A binder at this site has to cover greasy side chains while satisfying the charges scattered among them. The target is a RelE/ParE family toxin from a Haloarcula type II toxin-antitoxin system, and the surface in question, mostly strand and helix, mixes leucines and valines with acidic and basic residues. The binder is a nanobody, followed through a ranked series of variants. All structures and binding effects here are computed predictions, not measurements.

Target sequence: MADVLLAESATDELASFQPDIEQRIRDKLKQAGENPDHYLERLQGRETFKLKIGREYRAEIDWDKNEPVLRVLRIGHRDGFYDS

Starting nanobody: EVQLVESGGGLVQPGGSLRLSCAASGFTFKYFDMSWVRQAPGKGLEWIGRIDTEGDTYYNPSLKSLVTISRDNSKNTLYLQMNSLRAEDTATYYCARVNTLWPWELDIWGQGTTVTVSS

The predicted pose of the binder on its target:
């Protein structure tokens, strides 16, 4: 069980989605906090994790197991998610 | 394991002052906005205010002149200073943690501490 924190950029990105998509993303982030090992996939070559949100969206997460915190770094559409 | 425990309530005369404390455990206190809420006997919940992670405060306008919220992140403790208390300030006072995903919601509550202002 981990608390979910949103970085400022992730908060801004979340507010930019349509309300029903925003709600689904918030629900999925909560689920990830309740069971991080089930939902998070380590990104190869990085210290961060990926969360799949439906078929089209992704979140990049810094998971600190020592403070049981999921820090959501960014949220976006899967296409081009890692191009920036 | 996540807990908020209020203390400092009691009897106070009108015009008096009182400081309430809220001890937090089981989570990283400094990462969360915190709020105080009260409930007078037979009444609904009344929001008092919020303090963010940087120490900035936001108050119910009807109570702003009576209250000051502060926090000490090194002690995992939230405070409510109340001054010029009146009989209508008699209530149970709760500290609560602001939900990080739904910031208009409070997700963890303390048991409350009772303040009685006798006229």
């Amino acid at each position: 069980m981990a608390d979910v924190l949103l970085a400022e950029s992730a908060t801004d990105e979340l507010a930019s989605f349509q309300p029903d998509i925003e709600q689904r993303i918030r629900d999925k982030l909560k689920q990830a906090g309740e069971n991080p090992d089930h939902y998070l996939e380590r990104l190869q070559g990085r210290e961060t994790f990926k969360l799949k949100i439906g078929r089209e969206y992704r979140a990049e997460i810094d998971w600190d197991k020592n403070e049981p915190v999921l820090r959501v770094l960014r949220i976006g559409h899967r296409d081009g998610f890692y191009d920036s | 394991e996540v807990q908020l425990v209020e203390s400092g309530g009691g009897l106070v005369q009108p015009g008096g002052s009182l400081r309430l404390s809220c001890a937090a455990s089981g989570f990283t206190f400094k990462y969360f906005d915190m709020s105080w809420v009260r409930q007078a006997p037979g009444k609904g919940l009344e929001w008092i205010g919020r303090i963010d992670t940087e120490g900035d405060t936001y108050y119910n306008p009807s109570l702003k002149s009576l209250v000051t919220i502060s926090r000490d992140n090194s002690k995992n403790t939230l405070y409510l200073q109340m001054n010029s208390l009146r009989a209508e300030d008699t209530a149970t006072y709760y500290c609560a943690r602001v939900n990080t995903l739904w910031p208009w919601e409070l997700d963890i509550w303390g048991q409350g501490t009772t303040v009685t202002v006798s006229s």

Numbering is sequential along each chain, with no antibody scheme. In the starting model, the binder's CDR1 lies against the target's strands and loop residue Glu67, while CDR3 reaches from strand to helix. Each candidate is built on and compared with the baseline, the best design so far.

We begin with Leu101 to Phe in CDR3. The leucine nestles among target Val4, Leu6, Leu29 and Lys30, with a backbone hydrogen bond to Arg26. If you make this replacement, predicted binding drops sharply. No reliable pose emerges, so there are no new contacts to read, but a rigid ring may fit poorly between strand and helix.

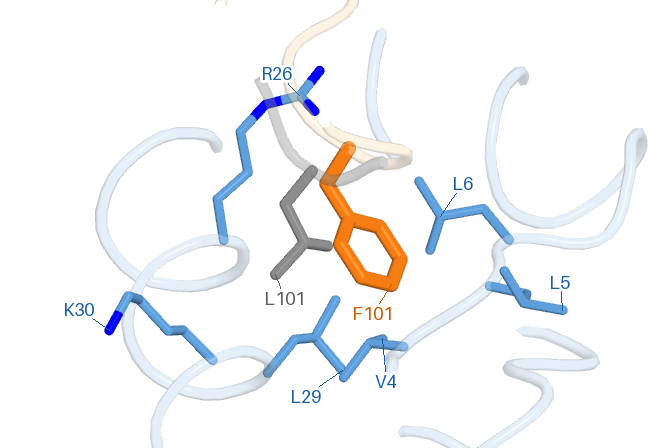
Leu101 to Phe overlaid on the baseline pose, with the old side chain gray, the new one orange, and target residues including Val4, Leu6, Leu29 and Lys30 blue. Each close-up shows one of several predicted models, with close polar atoms joined by dashes; only those that persist from model to model count as bonds in the text.

The next candidate combines Tyr31 to Asp with Trp102 to Tyr. Tyr31 rests on target Leu5, Glu67 and Val69 and hydrogen-bonds to Glu67, while Trp102 covers helix residues Arg26, Asp27 and Lys30. The pair appears highly detrimental to predicted binding, and its placement is uncertain. Either charge repulsion from Glu67 or reduced cover of the helix could be responsible.

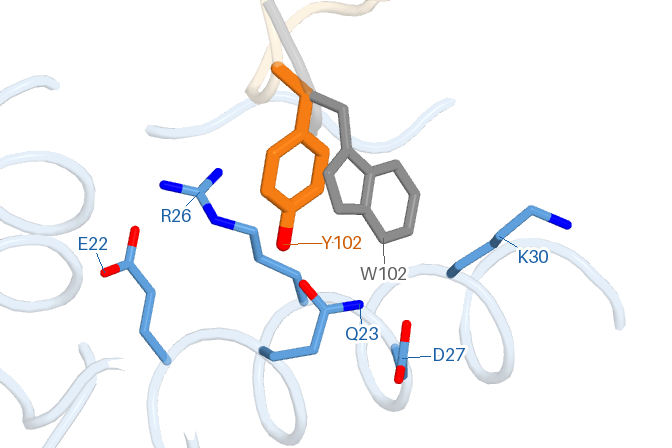
Trp102 to Tyr on the baseline pose, near target Arg26, Asp27 and Lys30.

Pro103 to Gly alters a CDR3 residue that only grazes target Arg26. This candidate is predicted to underperform the baseline, and it finds no dependable pose. So little contact is at stake that I suspect proline's role is to restrain the loop, which glycine would loosen.

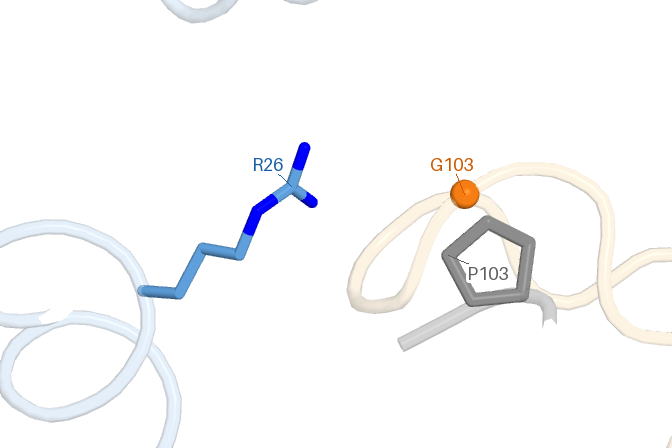
Pro103 to Gly beside target Arg26.

Asp56 to Ser changes a CDR2 residue with no lasting contact with the target. When it is applied, modelled binding strengthens. Serine makes no steady contact either, so direct contacts do not explain the gain. Ser56 enters the baseline, whose model now has Tyr31 reaching target Arg71 as well.

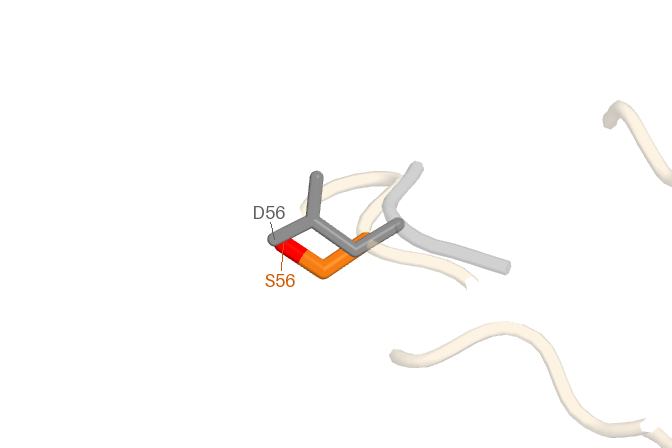
Asp56 to Ser, with no target residue close enough to draw.

Tyr31 to Trp enlarges the CDR1 ring that lies on target Leu5, Glu67, Val69 and Arg71 and hydrogen-bonds to both charged residues. With it, the binder is predicted to bind less tightly. Tryptophan still meets Leu5, Glu67 and Val69, but loses Arg71 and the hydrogen bonding, which suggests that tyrosine's hydroxyl matters alongside its ring.

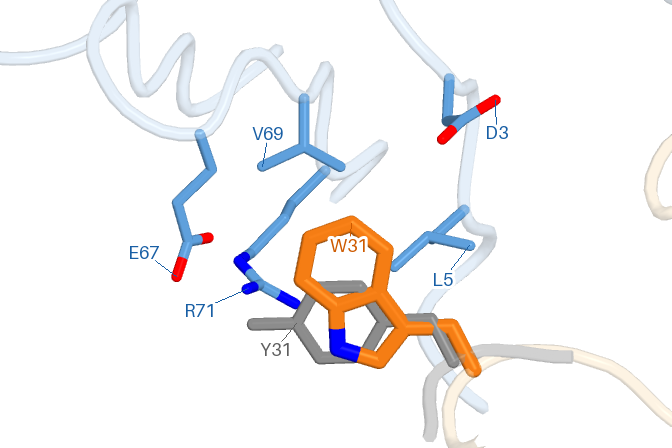
Tyr31 to Trp among target Leu5, Glu67, Val69 and Arg71.

Leu101 to Tyr and Trp102 to Thr come together. In this baseline the leucine touches target Val4, Leu29 and Lys30, and the tryptophan lies on Arg26 and Lys30. Make both replacements and computed binding falls steeply, leaving no trustworthy pose. Crowding at binder position 101 and lost surface at 102 are both plausible, and cannot be separated here.

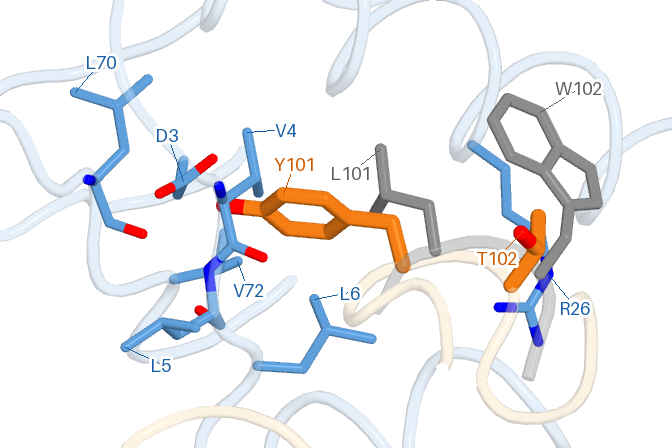
Leu101 to Tyr and Trp102 to Thr on the baseline pose, near target Val4, Leu6 and Arg26.

Phe32 to Asn removes a CDR1 ring that leans against target Asp3. The replacement appears very damaging to predicted binding, and the complex is poorly defined. An amide might seem a natural neighbor for aspartate, but the ring probably supplies packing, or support for CDR1, that a small polar group cannot.

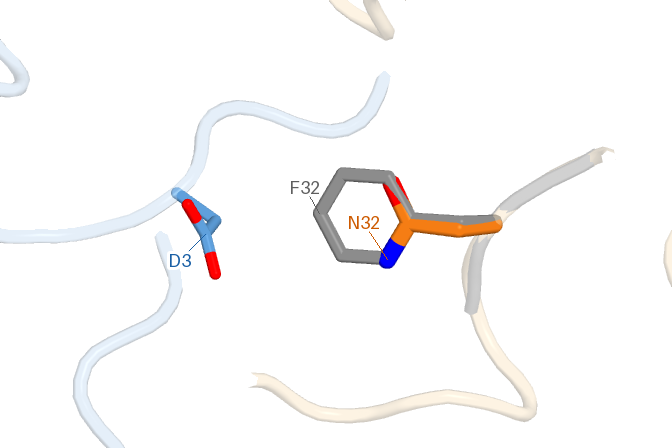
Phe32 to Asn on the baseline pose, beside target Asp3.

Trp102 to His changes just the residue lying across target Arg26 and Lys30. This binder is expected to fall far short of the baseline, and cannot be placed with confidence. A broad, electron-rich indole suits long, positively charged side chains, and the smaller imidazole is probably a poor substitute.

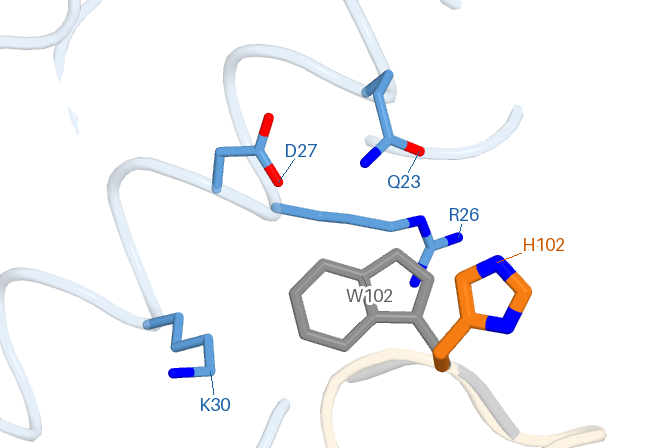
Trp102 to His on the baseline pose, with target Gln23, Arg26, Asp27 and Lys30.

In CDR1, Phe27 to Tyr accompanies Tyr31 to Val. Phe27 only brushes target Asp3, whereas Tyr31 covers Leu5 and Val69 and bonds to Glu67 and Arg71. When both are applied, binding is predicted to weaken greatly, with no settled pose. Valine lacks tyrosine's reach and hydroxyl, making it my first suspect, though the other replacement may contribute.

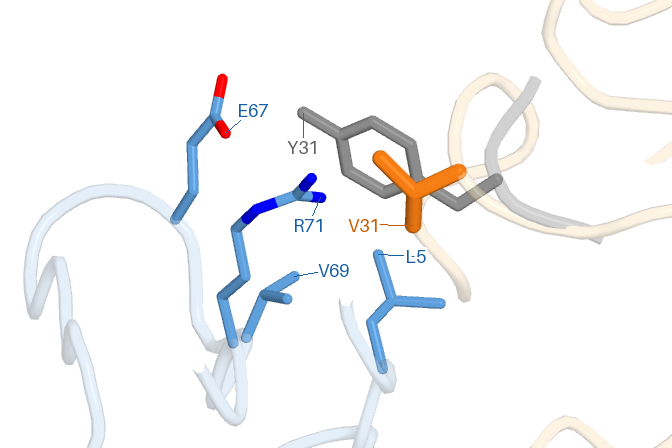
Tyr31 to Val with target Leu5, Glu67, Val69 and Arg71.

Thr100 to Tyr is paired with Leu101 to Glu in CDR3. The threonine hydrogen-bonds to the backbone of target Val4, and the leucine sits against Val4, Leu29 and Lys30. With these replacements, the modelled binder holds far less tightly and has no reliable orientation. Tyrosine may be too long to keep the hydrogen bond, and burying a carboxylate among nonpolar groups is usually costly.

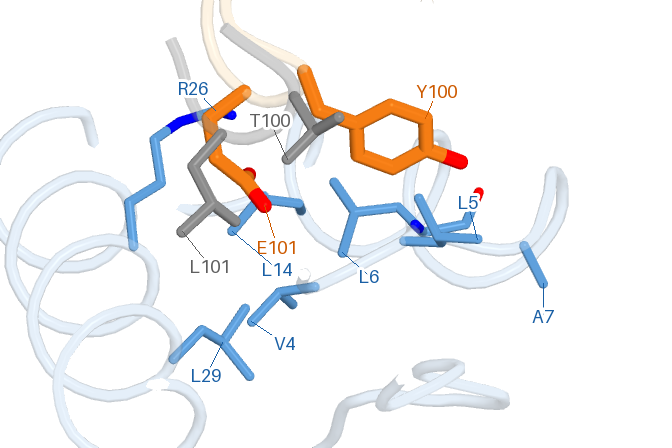
Thr100 to Tyr and Leu101 to Glu on the baseline pose, near target Val4, Leu6, Arg26 and Leu29.

Leu101 to Lys puts a positive charge where leucine meets target Val4, Leu29 and Lys30. If you make it, expected binding goes down a long way, and no convincing complex forms. Lysine has a hydrocarbon stem, but its charged tip would probably have to shed water and sit near the target's basic side chains.

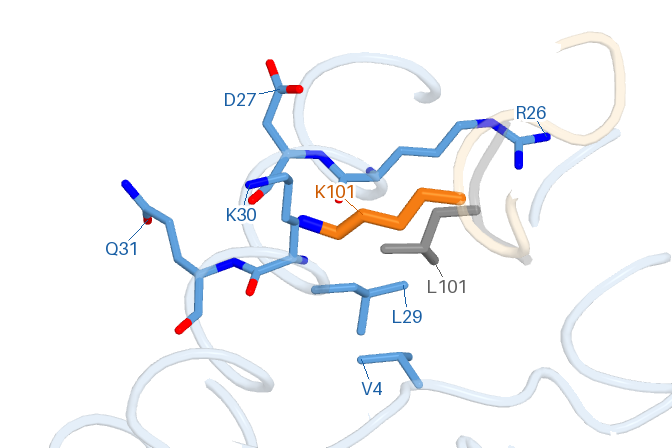
Leu101 to Lys on the baseline pose, with target Val4, Arg26, Leu29 and Lys30.

Trp102 to Glu swaps the ring covering target Arg26 and Lys30 for an acid. In the prediction, this is severely detrimental to binding, and the pose is unresolved. Opposite charges look attractive on paper, but an exposed salt bridge competes with water and probably cannot repay the loss of the indole's packing.

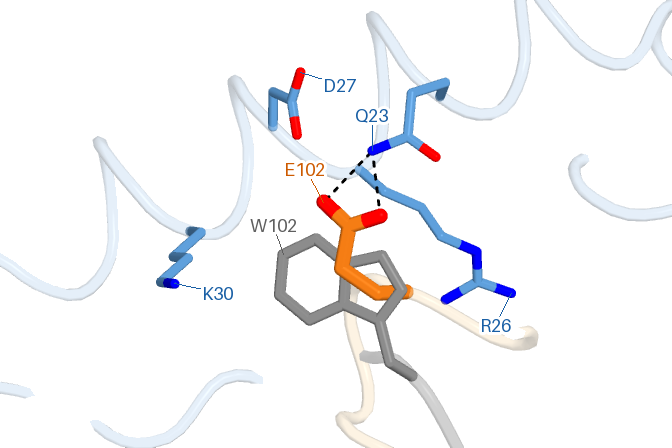
Trp102 to Glu with target Gln23, Arg26, Asp27 and Lys30.

Tyr31 to Asn and Trp104 to Gln turn two aromatics into amides. The tyrosine engages target Leu5, Glu67, Val69 and Arg71, while Trp104, in CDR3, rests on Arg26. The candidate carrying both ranks far below the baseline in predicted binding, without a credible pose. Earlier results make the lost tyrosine a likely cause, but this pair does not isolate it.

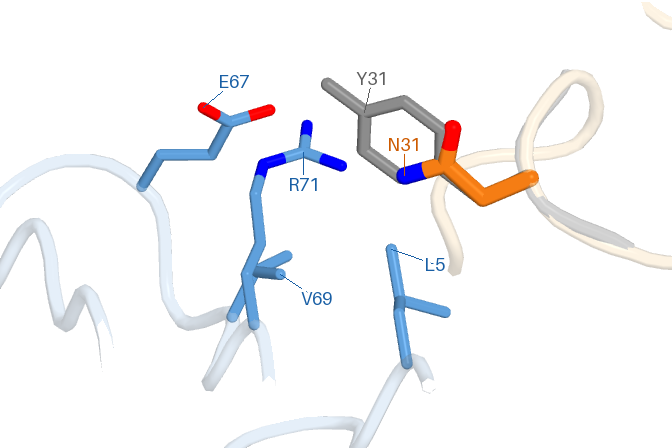
Tyr31 to Asn on the baseline pose, with target Leu5, Glu67, Val69 and Arg71.

Another candidate takes the binder's own Lys30 to Arg, in CDR1, and Trp104 to Asn. The lysine has no steady partner on the target, and the tryptophan rests on target Arg26. When both are applied, binding is expected to strengthen. Arg30 just reaches target Glu67, and Asn104 makes no lasting contact. Elsewhere, binder Thr28 gains a hydrogen bond to Glu67, and binder Arg97 regains a salt bridge to target Asp3 seen in the starting model. The gain may reflect this resettling, though neither replacement can be credited alone. Both join the baseline.

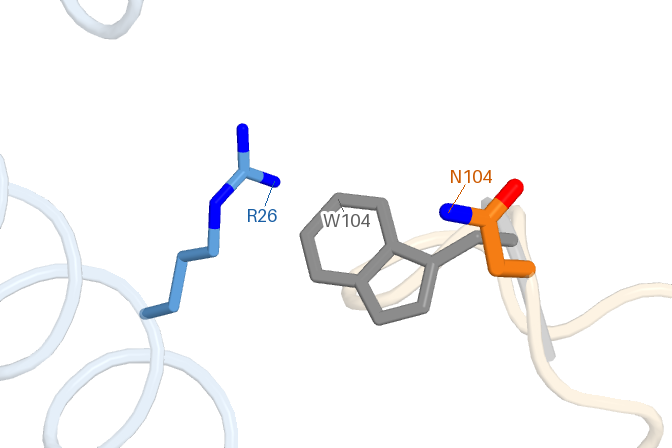
Trp104 to Asn beside target Arg26.

Thr28 to Val exchanges the CDR1 hydroxyl now bonded to target Glu67 for a methyl group. With it, the binder is predicted to bind more tightly. Valine presses against Glu67 instead. Perhaps the hydrogen bond offers little over bonding to water, so a nonpolar side chain of similar shape serves better. Val28 is carried forward.

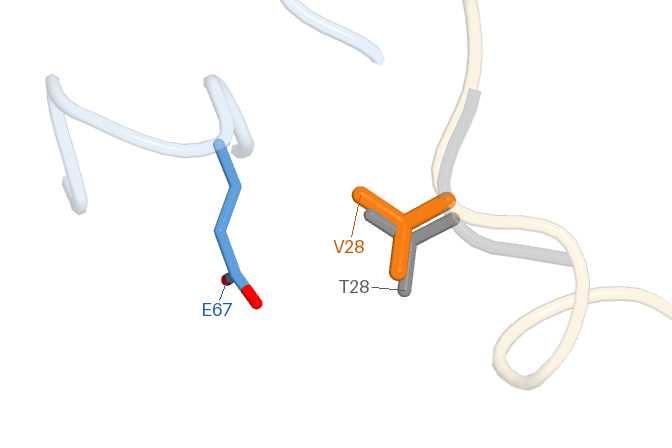
Thr28 to Val beside target Glu67.

Arg97 to Lys keeps the charge of the CDR3 residue that forms the salt bridge with target Asp3. Make this replacement and computed binding drops heavily, with no secure pose. Charge alone seems insufficient, as lysine is shorter and lacks the flat guanidinium group that can engage both oxygens of a carboxylate.

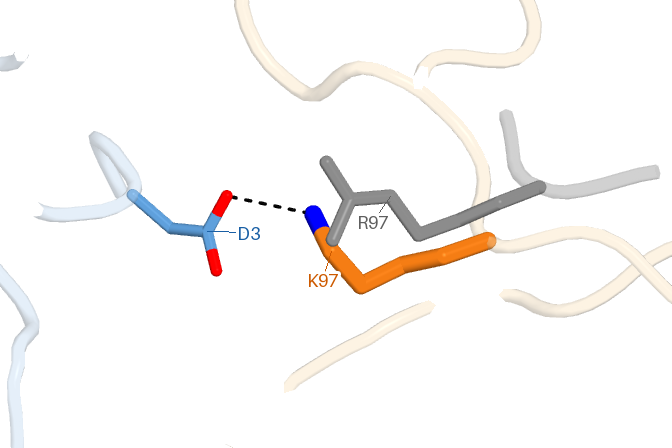
Arg97 to Lys beside target Asp3.

Leu101 to Tyr now comes on its own, at a leucine touching target Val4, Leu6, Leu29 and Lys30. It appears strongly detrimental to modelled binding, and the binder's position is uncertain. Tyrosine thus does harm even with Trp102 intact, probably because, like phenylalanine, it fits this space poorly.

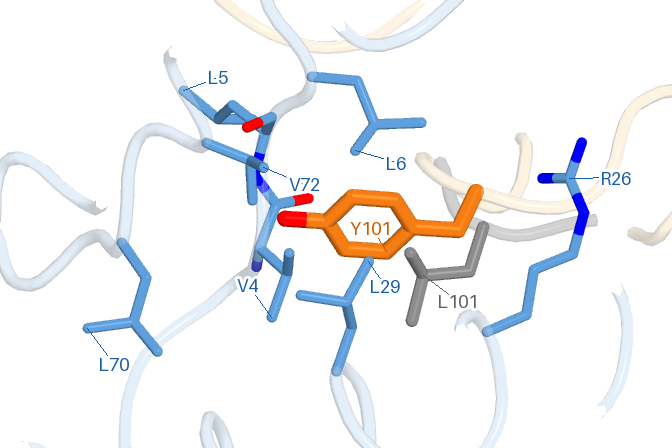
Leu101 to Tyr on the baseline pose, near target Val4, Leu6, Arg26 and Leu29.

Trp102 to Leu puts an aliphatic side chain in place of the ring on target Arg26 and Lys30. This candidate is predicted to trail the baseline by a wide margin, and yields no well-defined complex. Hydrophobicity alone seems unable to replace the indole's large, flat face.

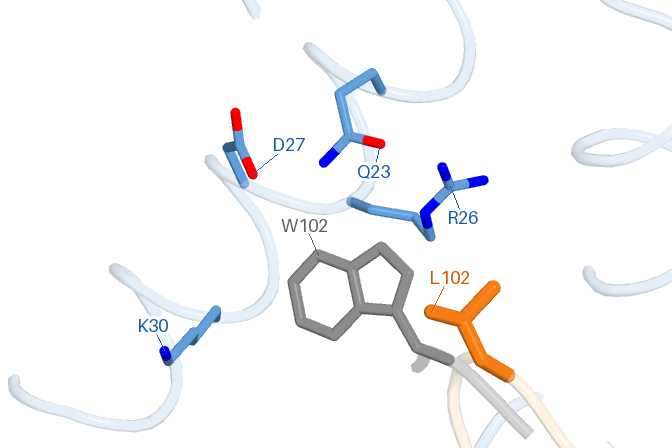
Trp102 to Leu with target Gln23, Arg26, Asp27 and Lys30.

The best design overall carries Thr28 to Val, Lys30 to Arg, Asp56 to Ser and Trp104 to Asn. Its predicted binding is far better than the start's, and its interface is modelled with confidence, with binder Arg30 now forming a salt bridge to target Glu67.

Final nanobody: EVQLVESGGGLVQPGGSLRLSCAASGFVFRYFDMSWVRQAPGKGLEWIGRIDTEGSTYYNPSLKSLVTISRDNSKNTLYLQMNSLRAEDTATYYCARVNTLWPNELDIWGQGTTVTVSS

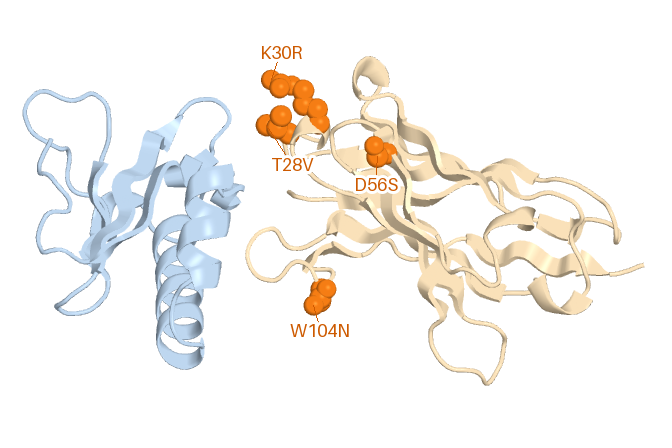
The whole final complex, with the target pale blue, the binder pale orange and the side chains that differ from the start as orange spheres.

The predictions favor a CDR3 with leucine at 101, fitted among target Val4, Leu6, Leu29 and Lys30, and tryptophan at 102, spread over target Arg26 and Lys30. At target Asp3 they favor a salt bridge from binder Arg97 and the ring of binder Phe32. Binder position 31 is best served by tyrosine, which covers target Leu5 and Val69 while hydrogen-bonding to Glu67 and Arg71. Binder Thr100 bonds to the target backbone at Val4, although it is never varied alone.

Around that core, the models favor valine at binder position 28, against target Glu67, along with serine at 56 and the combination of Arg30 with Asn104. They argue against rings or charges at 101, smaller side chains at 102, lysine at 97, asparagine at 32, glycine in place of Pro103, and giving up the tyrosine at 31.